Scientist: The target is a thiol-disulfide oxidoreductase from Alphaproteobacteria.

Target sequence: MTHEIQVLYNARCPVCRAEIAHYAGYVDAHGLPVIFQDLNAGGLEHWGISADQAARRLHVRQNDRVLSGVDAFAALWAALPRYRWAARIVALPGLRQVASLIYERVLAPRLYARHLAREAKRAAS

Starting binder sequence: SIKKEFLKFFNEYAEYAIDLLTDFKYILDLKKNDPEKFEKEKYILEEKYGFDEDDVDEDTYNDLKLYFFAQFLVYIFFYKLIFN

Here is the predicted structure of the unmutated complex.
């Protein structure tokens, strides 16, 4: 059995897609056990979260555990040889809390607000 | 070393960000100024980064710039905190 990591991301978010495309290219080139799943393609019952919750931040599923936010990024980075140093750094006490604060208070809300704006535009078309 | 790996990652990520923003701006300008050429070349963004033609607008370009800028600032902050 492989220890595959499933990454749940929002393919309707262009910024999220650009970031995931970066990781996916590396994953594909090295045959790594990382699978990227678009939250908009269904299958969320295995995650135990709603589409709205999934759109608010990154989620990772590994060994029947669902991680979110900075913990999800750390799990992804740990599975990528080039990025393992980033996983080690962000796991340090203090740094994890600071990274989580920035992500939860600044980055994730901005991306979510843009997601809502795009979805409202789609509905009006 | 950890410092060497940190700087290697930064350089590779910066190259990716510059290439993405450059390619996005190029295709965005084509969408505004040369629609025929835009149709022929829009595949560049889809193939390399996963953007479709509906993503190609000024708002998305501005979002990408802010996103990479914010990450760059966080990267510099962590570098100084760890290696200073």
């Amino acid at each position: 059995m492989t220890h595959e990591i499933q990454v749940l991301y929002n393919a309707r978010c262009p910024v999220c897609r650009a970031e995931i495309a970066h990781y996916a290219g590396y994953v594909d080139a090295h045959g790594l056990p990382v699978i990227f799943q678009d939250l908009n393609a269904g299958g969320l019952e295995h995650w135990g979260i709603s589409a709205d919750q999934a759109a608010r931040r990154l989620h990772v599923r590994q060994n029947d555990r669902v991680l979110s936010g900075v913990d999800a990024f750390a799990a992804l980075w740990a599975a990528l040889p080039r990025y393992r140093w980033a996983a080690r750094i962000v796991a340090l006490p203090g740094l994890r809390q600071v990274a989580s604060l920035i992500y939860e208070r600044v980055l994730a809300p901005r991306l979510y607000a843009r997601h809502l704006a795009r979805e409202a535009k789609r509905a009006a078309s | 070393s950890i410092k060497k790996e940190f700087l290697k990652f930064f350089n590779e990520y910066a190259e990716y960000a510059i290439d993405l923003l450059t390619d996005f701006k190029y295709i965005l300008d084509l969408k505004k100024n040369d629609p025929e050429k835009f149709e022929k070349e829009k595949y560049i963004l889809e193939e390399k980064y996963g953007f479709d033609e509906d993503d190609v607008d000024e708002d998305t370009y501005n979002d990408l710039k802010l996103y990479f800028f914010a990450q760059f600032l966080v990267y510099i902050f962590f570098y100084k905190l760890i290696f200073n």

Colleague: All structures and binding changes here are computed predictions, not measurements.

Scientist: Tighter or looser binding after Y67H in the binder?

Colleague: Much tighter, by prediction. In helix 3, Y67 lies against the target's V15 and L111 and hydrogen-bonds to its E19. Histidine keeps the packing without that bond, while binder D63 gains a salt bridge to target R110. The smaller ring may let the helix settle better. This candidate becomes the baseline.

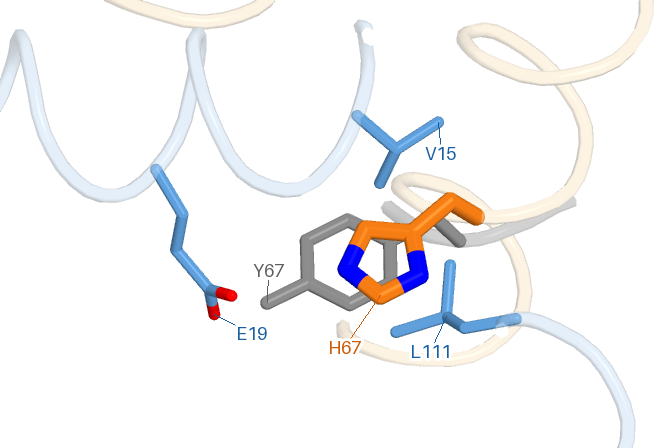
Y67H beside target V15, E19 and L111, with the old side chain gray, the new one orange and target residues blue. Here and below, any dashes link polar atoms that lie close in one sampled model; only those that persist from model to model count as bonds in the text.

Scientist: What does E5F do to affinity?

Colleague: It leaves predicted affinity about the same. Glutamate and phenylalanine both rest against target W85 from helix 1, so an aromatic ring seems to add little here. The baseline keeps E5.

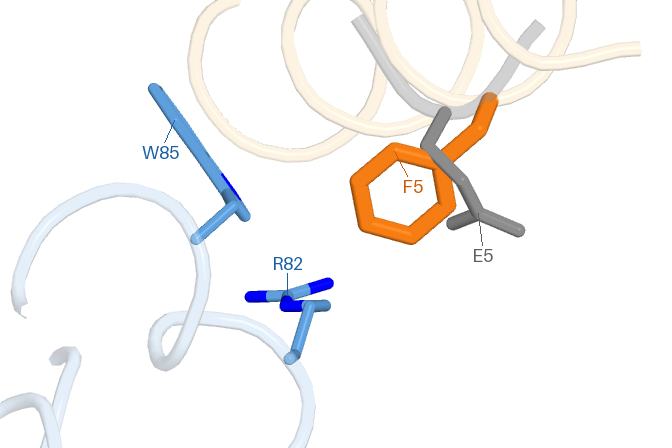
E5F near target R82 and W85, with the old binder overlaid on the new pose.

Scientist: True or false: D59L with F78V makes a weaker binder.

Colleague: True, it is predicted to be far weaker. In the baseline's helix 3, D59 pairs with target K121, and F78 sits among target L95, V98, A99 and I102. This candidate cannot be placed reliably, so its contacts are unknown. Removing the charge and shrinking the hydrophobic side chain could both matter, and neither change is kept.

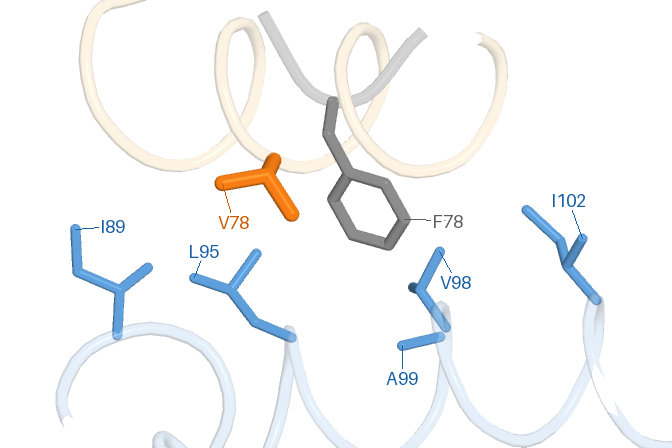
F78V with target I89, L95, V98, A99 and I102.

Scientist: Does D52T with D59R hurt binding?

Colleague: Yes, it hurts modelled binding. Binder loop position 52 only grazes target R17 either way. At 59, arginine replaces the salt bridge with a positive charge close to the target's R114 and K121. Repulsion is a plausible cause, though the changes come together. The baseline stands.

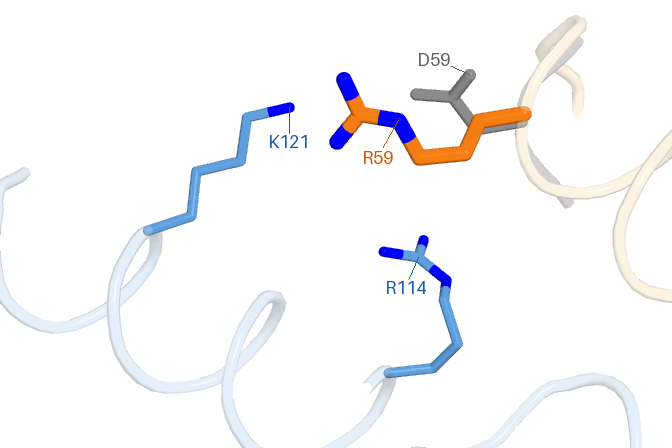
D59R beside target R114 and K121.

Scientist: Does D52S with D63A undermine what the baseline does well?

Colleague: Yes, predicted binding weakens, so both are dropped. Serine, like aspartate, hardly reaches target R17. In helix 3, D63 forms salt bridges with target R110, R114 and R118, whereas alanine only rests against R114. That suggests this basic patch favors an acidic partner.

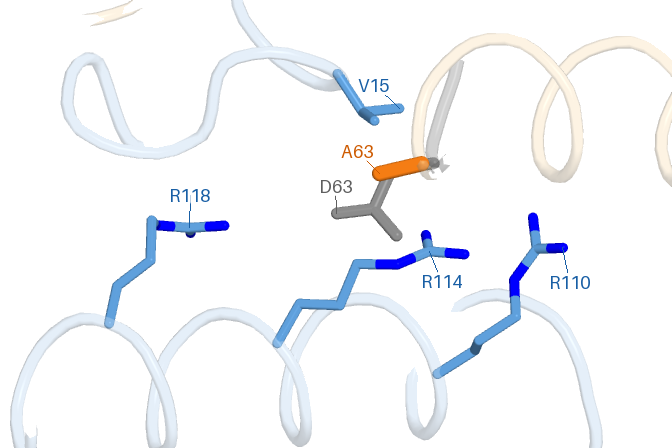
D63A with target V15, R110, R114 and R118.

Scientist: Tighter or looser after D55K with L66E?

Colleague: Neither, really, in the prediction. Binder loop position 55 trades its salt bridge with target R17 for contact with target R12. In helix 3, L66 only skims target R110, while glutamate pairs with it, but binder D63 loses its own bridge to that arginine. The gains and losses may cancel, and the baseline stays.

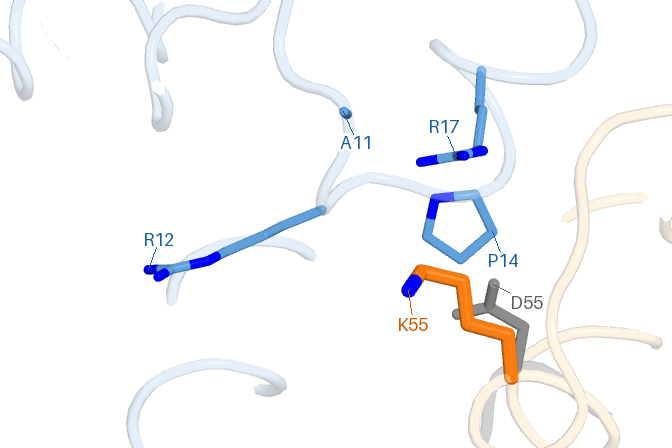
D55K near target A11, R12, P14 and R17.

Scientist: What do E12D and Y16S together do to affinity?

Colleague: They reduce computed affinity sharply. Both are in helix 1, where the shorter acid at 12 still pairs with target R82. Y16 hydrogen-bonds to the backbone of target A18 and leans on target H22, but serine makes no lasting contact. Losing the tyrosine's reach is the likelier cause. Neither change carries forward.

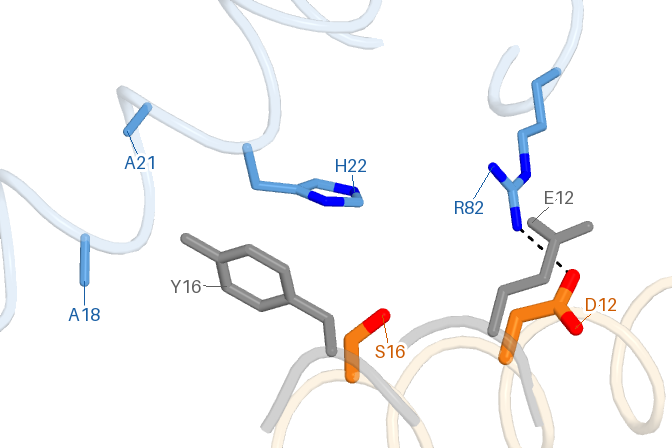
Y16S and E12D with target A18, A21, H22 and R82.

Scientist: True or false: G50A with L64F weakens binding.

Colleague: False, predicted binding strengthens. In the binder's loop, alanine keeps the backbone hydrogen bond to target R17 and adds packing against it. In helix 3, L64 touches target V15, while phenylalanine spreads across P14, V15 and A18. Fuller coverage of this nonpolar patch may help, though either change could contribute. Both enter the baseline.

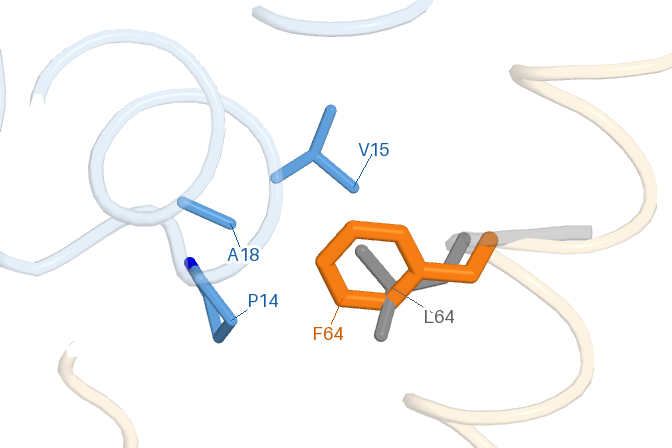
L64F beside target P14, V15 and A18.

Scientist: Does Y16L with F77I hurt binding?

Colleague: Yes, binding is expected to suffer. Leucine loses the tyrosine's hold on target A18 and H22. In helix 3, F77 lies against target V98 and I102, while isoleucine finds no stable partner. Hydrophobicity without the reach of these rings seems insufficient, though their shares cannot be separated. The baseline keeps both aromatics.

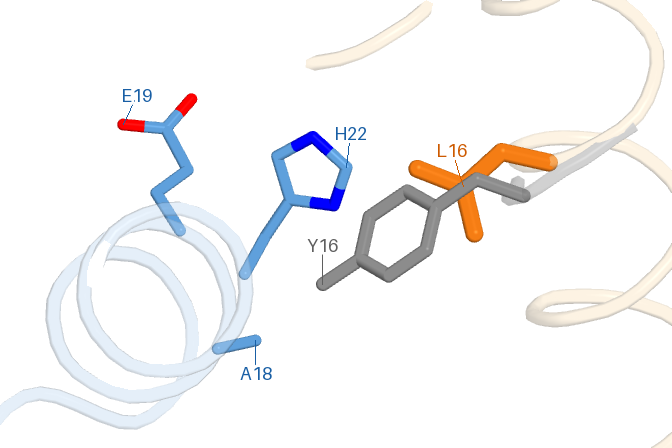
Y16L near target A18, E19 and H22.

Scientist: Does F51I with D52N undermine the baseline?

Colleague: No, it builds on it, with tighter predicted binding. In the loop, isoleucine gives up the contacts F51 has with target P14 and A18. However, asparagine hydrogen-bonds to target R17, which D52 only brushes, and binder D55 switches its salt bridge from target R17 to R122. The rearranged polar contacts may outweigh the lost packing. This pair joins the baseline.

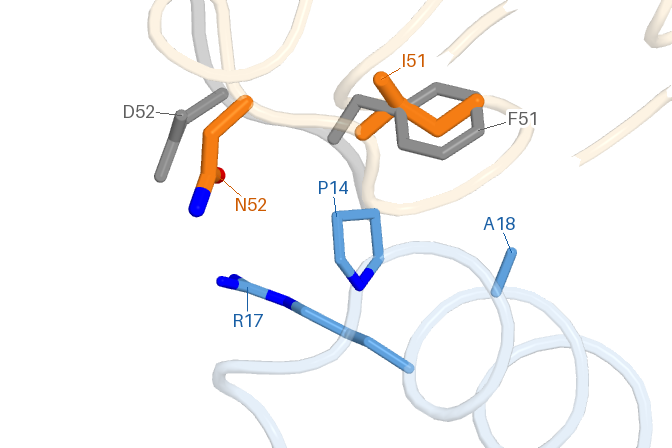
F51I and D52N with target P14, R17 and A18.

Scientist: Tighter or looser after Y49I with N52Y?

Colleague: Looser, as modelled. Position 49, in binder helix 2, has only glancing contact with target A18 and A21 before and after. Tyrosine at 52 replaces the hydrogen bond to target R17 with packing, and the binder shifts on the target. The lost bond may matter, but so may Y49. Neither change is kept.

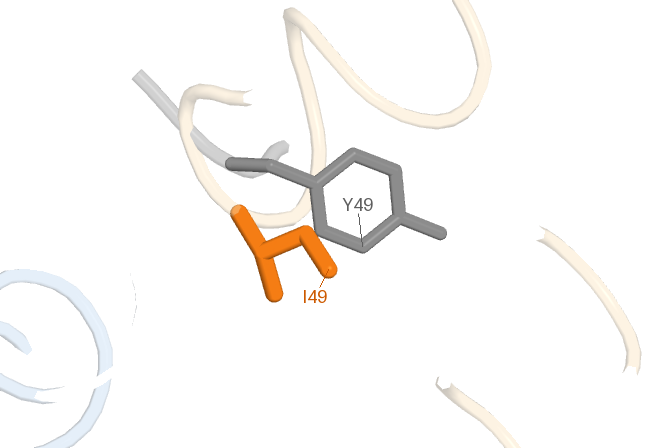
Y49I, with no target residue close enough to be drawn.

Scientist: What does F9M do to affinity?

Colleague: It lowers predicted affinity. From helix 1, F9 contacts target Y83 and W85. Methionine touches Y83 and A86 instead, and binder F6 also loses W85. A looser grip on that tryptophan is a reasonable explanation, and F9 stays.

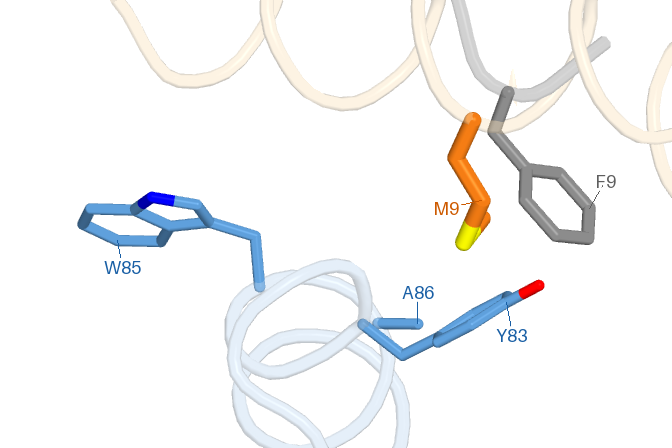
F9M beside target Y83, W85 and A86.

Scientist: True or false: F64L with F78P makes a weaker binder.

Colleague: True, far weaker by prediction. Leucine retreats from target P14 and A18, keeping V15. Proline touches target I89 and L95 but loses V98, A99 and I102, and the binder changes position. Lacking a backbone amide hydrogen, proline may also distort helix 3. Both changes could contribute, and the baseline stands.

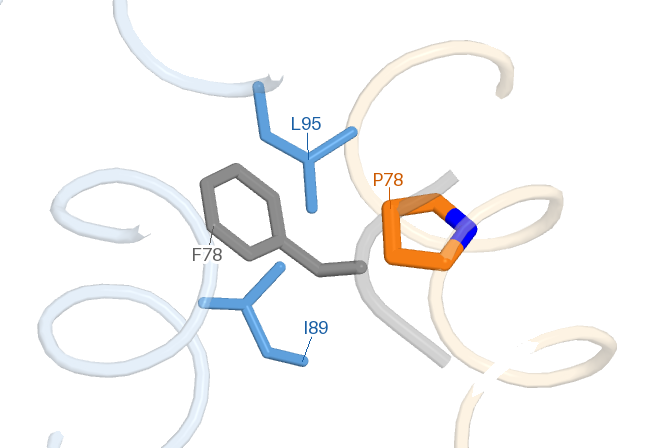
F78P near target I89 and L95, with the old binder overlaid on the new pose.

Scientist: Does Y49V alone hurt binding?

Colleague: Yes, computed binding weakens. Tyrosine only skims target A18 and A21, and valine skims A18, so direct contacts explain little. Binder Y16 loses its hydrogen bond to the target backbone, which hints that Y49 supports the interface indirectly. The baseline keeps it.

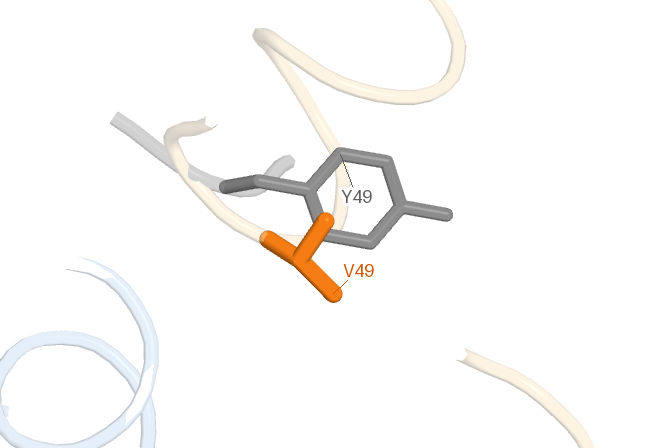
Y49V, with no target residue near enough to appear.

Scientist: Does F9L with Q71L undermine the baseline?

Colleague: No, it keeps pace in predicted binding. Unlike methionine, leucine at 9 retains both target Y83 and W85, suggesting that this packing matters more than aromaticity. In helix 3, Q71 brushes target L107, and leucine brushes L107 and E19. With no clear gain, the baseline stays.

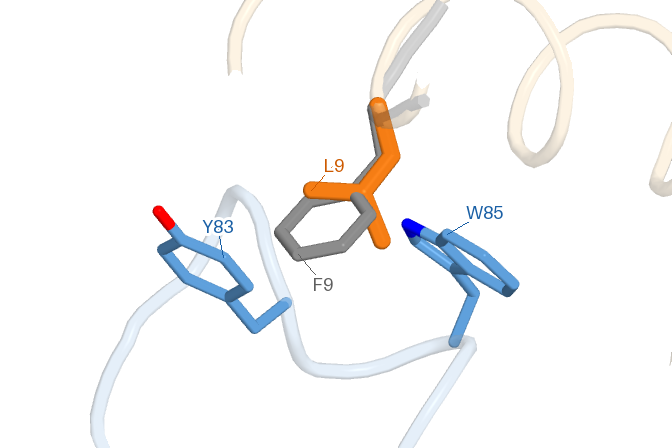
F9L beside target Y83 and W85.

Scientist: Tighter or looser after E12D with V74I?

Colleague: Neither, really, as computed. Binder position 12 loses what is now a marginal contact with target R82. In helix 3, isoleucine settles against target I102 and L107, which valine hardly reaches, but the pair brings no net benefit and is not kept. Tolerance of E12D here also points toward Y16S as the trouble in that earlier pairing.

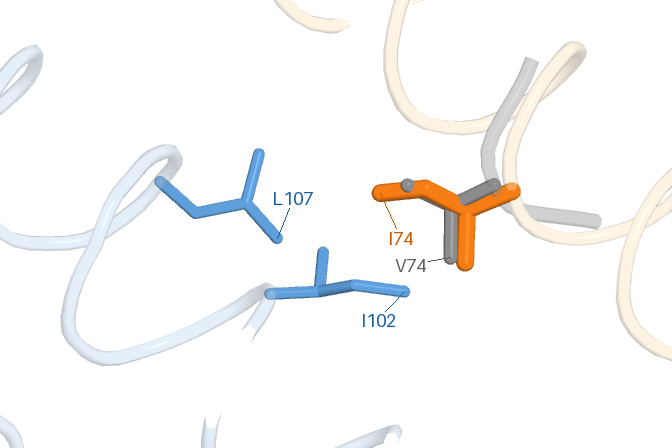
V74I beside target I102 and L107.

Scientist: What do Y49F and D63F together do to affinity?

Colleague: They reduce predicted affinity. Binder F63 touches target V15, R110, L111 and R114, but gives up the aspartate's salt bridges to R114 and R118. Binder position 49 loses its hydroxyl and stays at the fringe of target A18. Extra packing may be a poor substitute for charge pairing, though Y49F could share the blame. Neither change is kept.

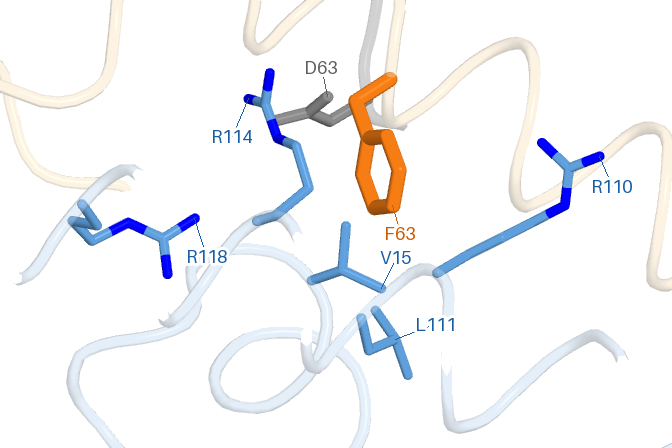
D63F with target V15, R110, L111, R114 and R118.

Scientist: Which candidate is best overall?

Colleague: The one carrying G50A, F51I, D52N, L64F and Y67H. It is predicted to bind far better than the start, with a confidently modelled interface.

Its sequence is: SIKKEFLKFFNEYAEYAIDLLTDFKYILDLKKNDPEKFEKEKYILEEKYAINEDDVDEDTYNDFKLHFFAQFLVYIFFYKLIFN

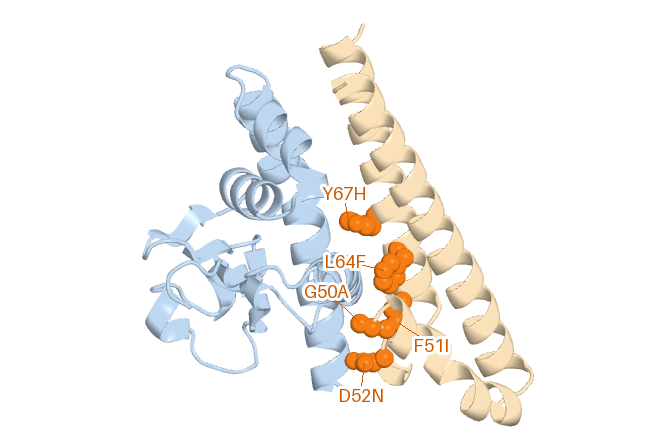
The whole final complex, with the target pale blue, the binder pale orange and side chains that differ from the start as orange spheres.

Scientist: So what does this target want from a binder?

Colleague: The predictions favor broad hydrophobic packing supported by well-placed polar groups. On binder helix 3, that means phenylalanines at 77 and 78, which with L81 and I82 cover the target's I89, L95, V98, A99 and I102. They also favor F64 over target P14, V15 and A18, at least alongside A50. Histidine rather than tyrosine at 67 is the clearest single gain, and in the final model it contacts target V15 and hydrogen-bonds to E19.

On helix 1, they favor a side chain at 9 that holds target Y83 and W85, as phenylalanine or leucine does, and tyrosine at 16 to reach target A18 and H22. In the loop, A50 and N52 hydrogen-bond to target R17. Acids at binder 59 and 63 suit the target's R114, R118 and K121, although that evidence comes from paired changes.

The predictions argue against removing or reversing those charges, putting valine or proline at binder 78 or methionine at 9, and trimming the rings at 16 and 77. They also favor keeping binder Y49, even though it hardly meets the target.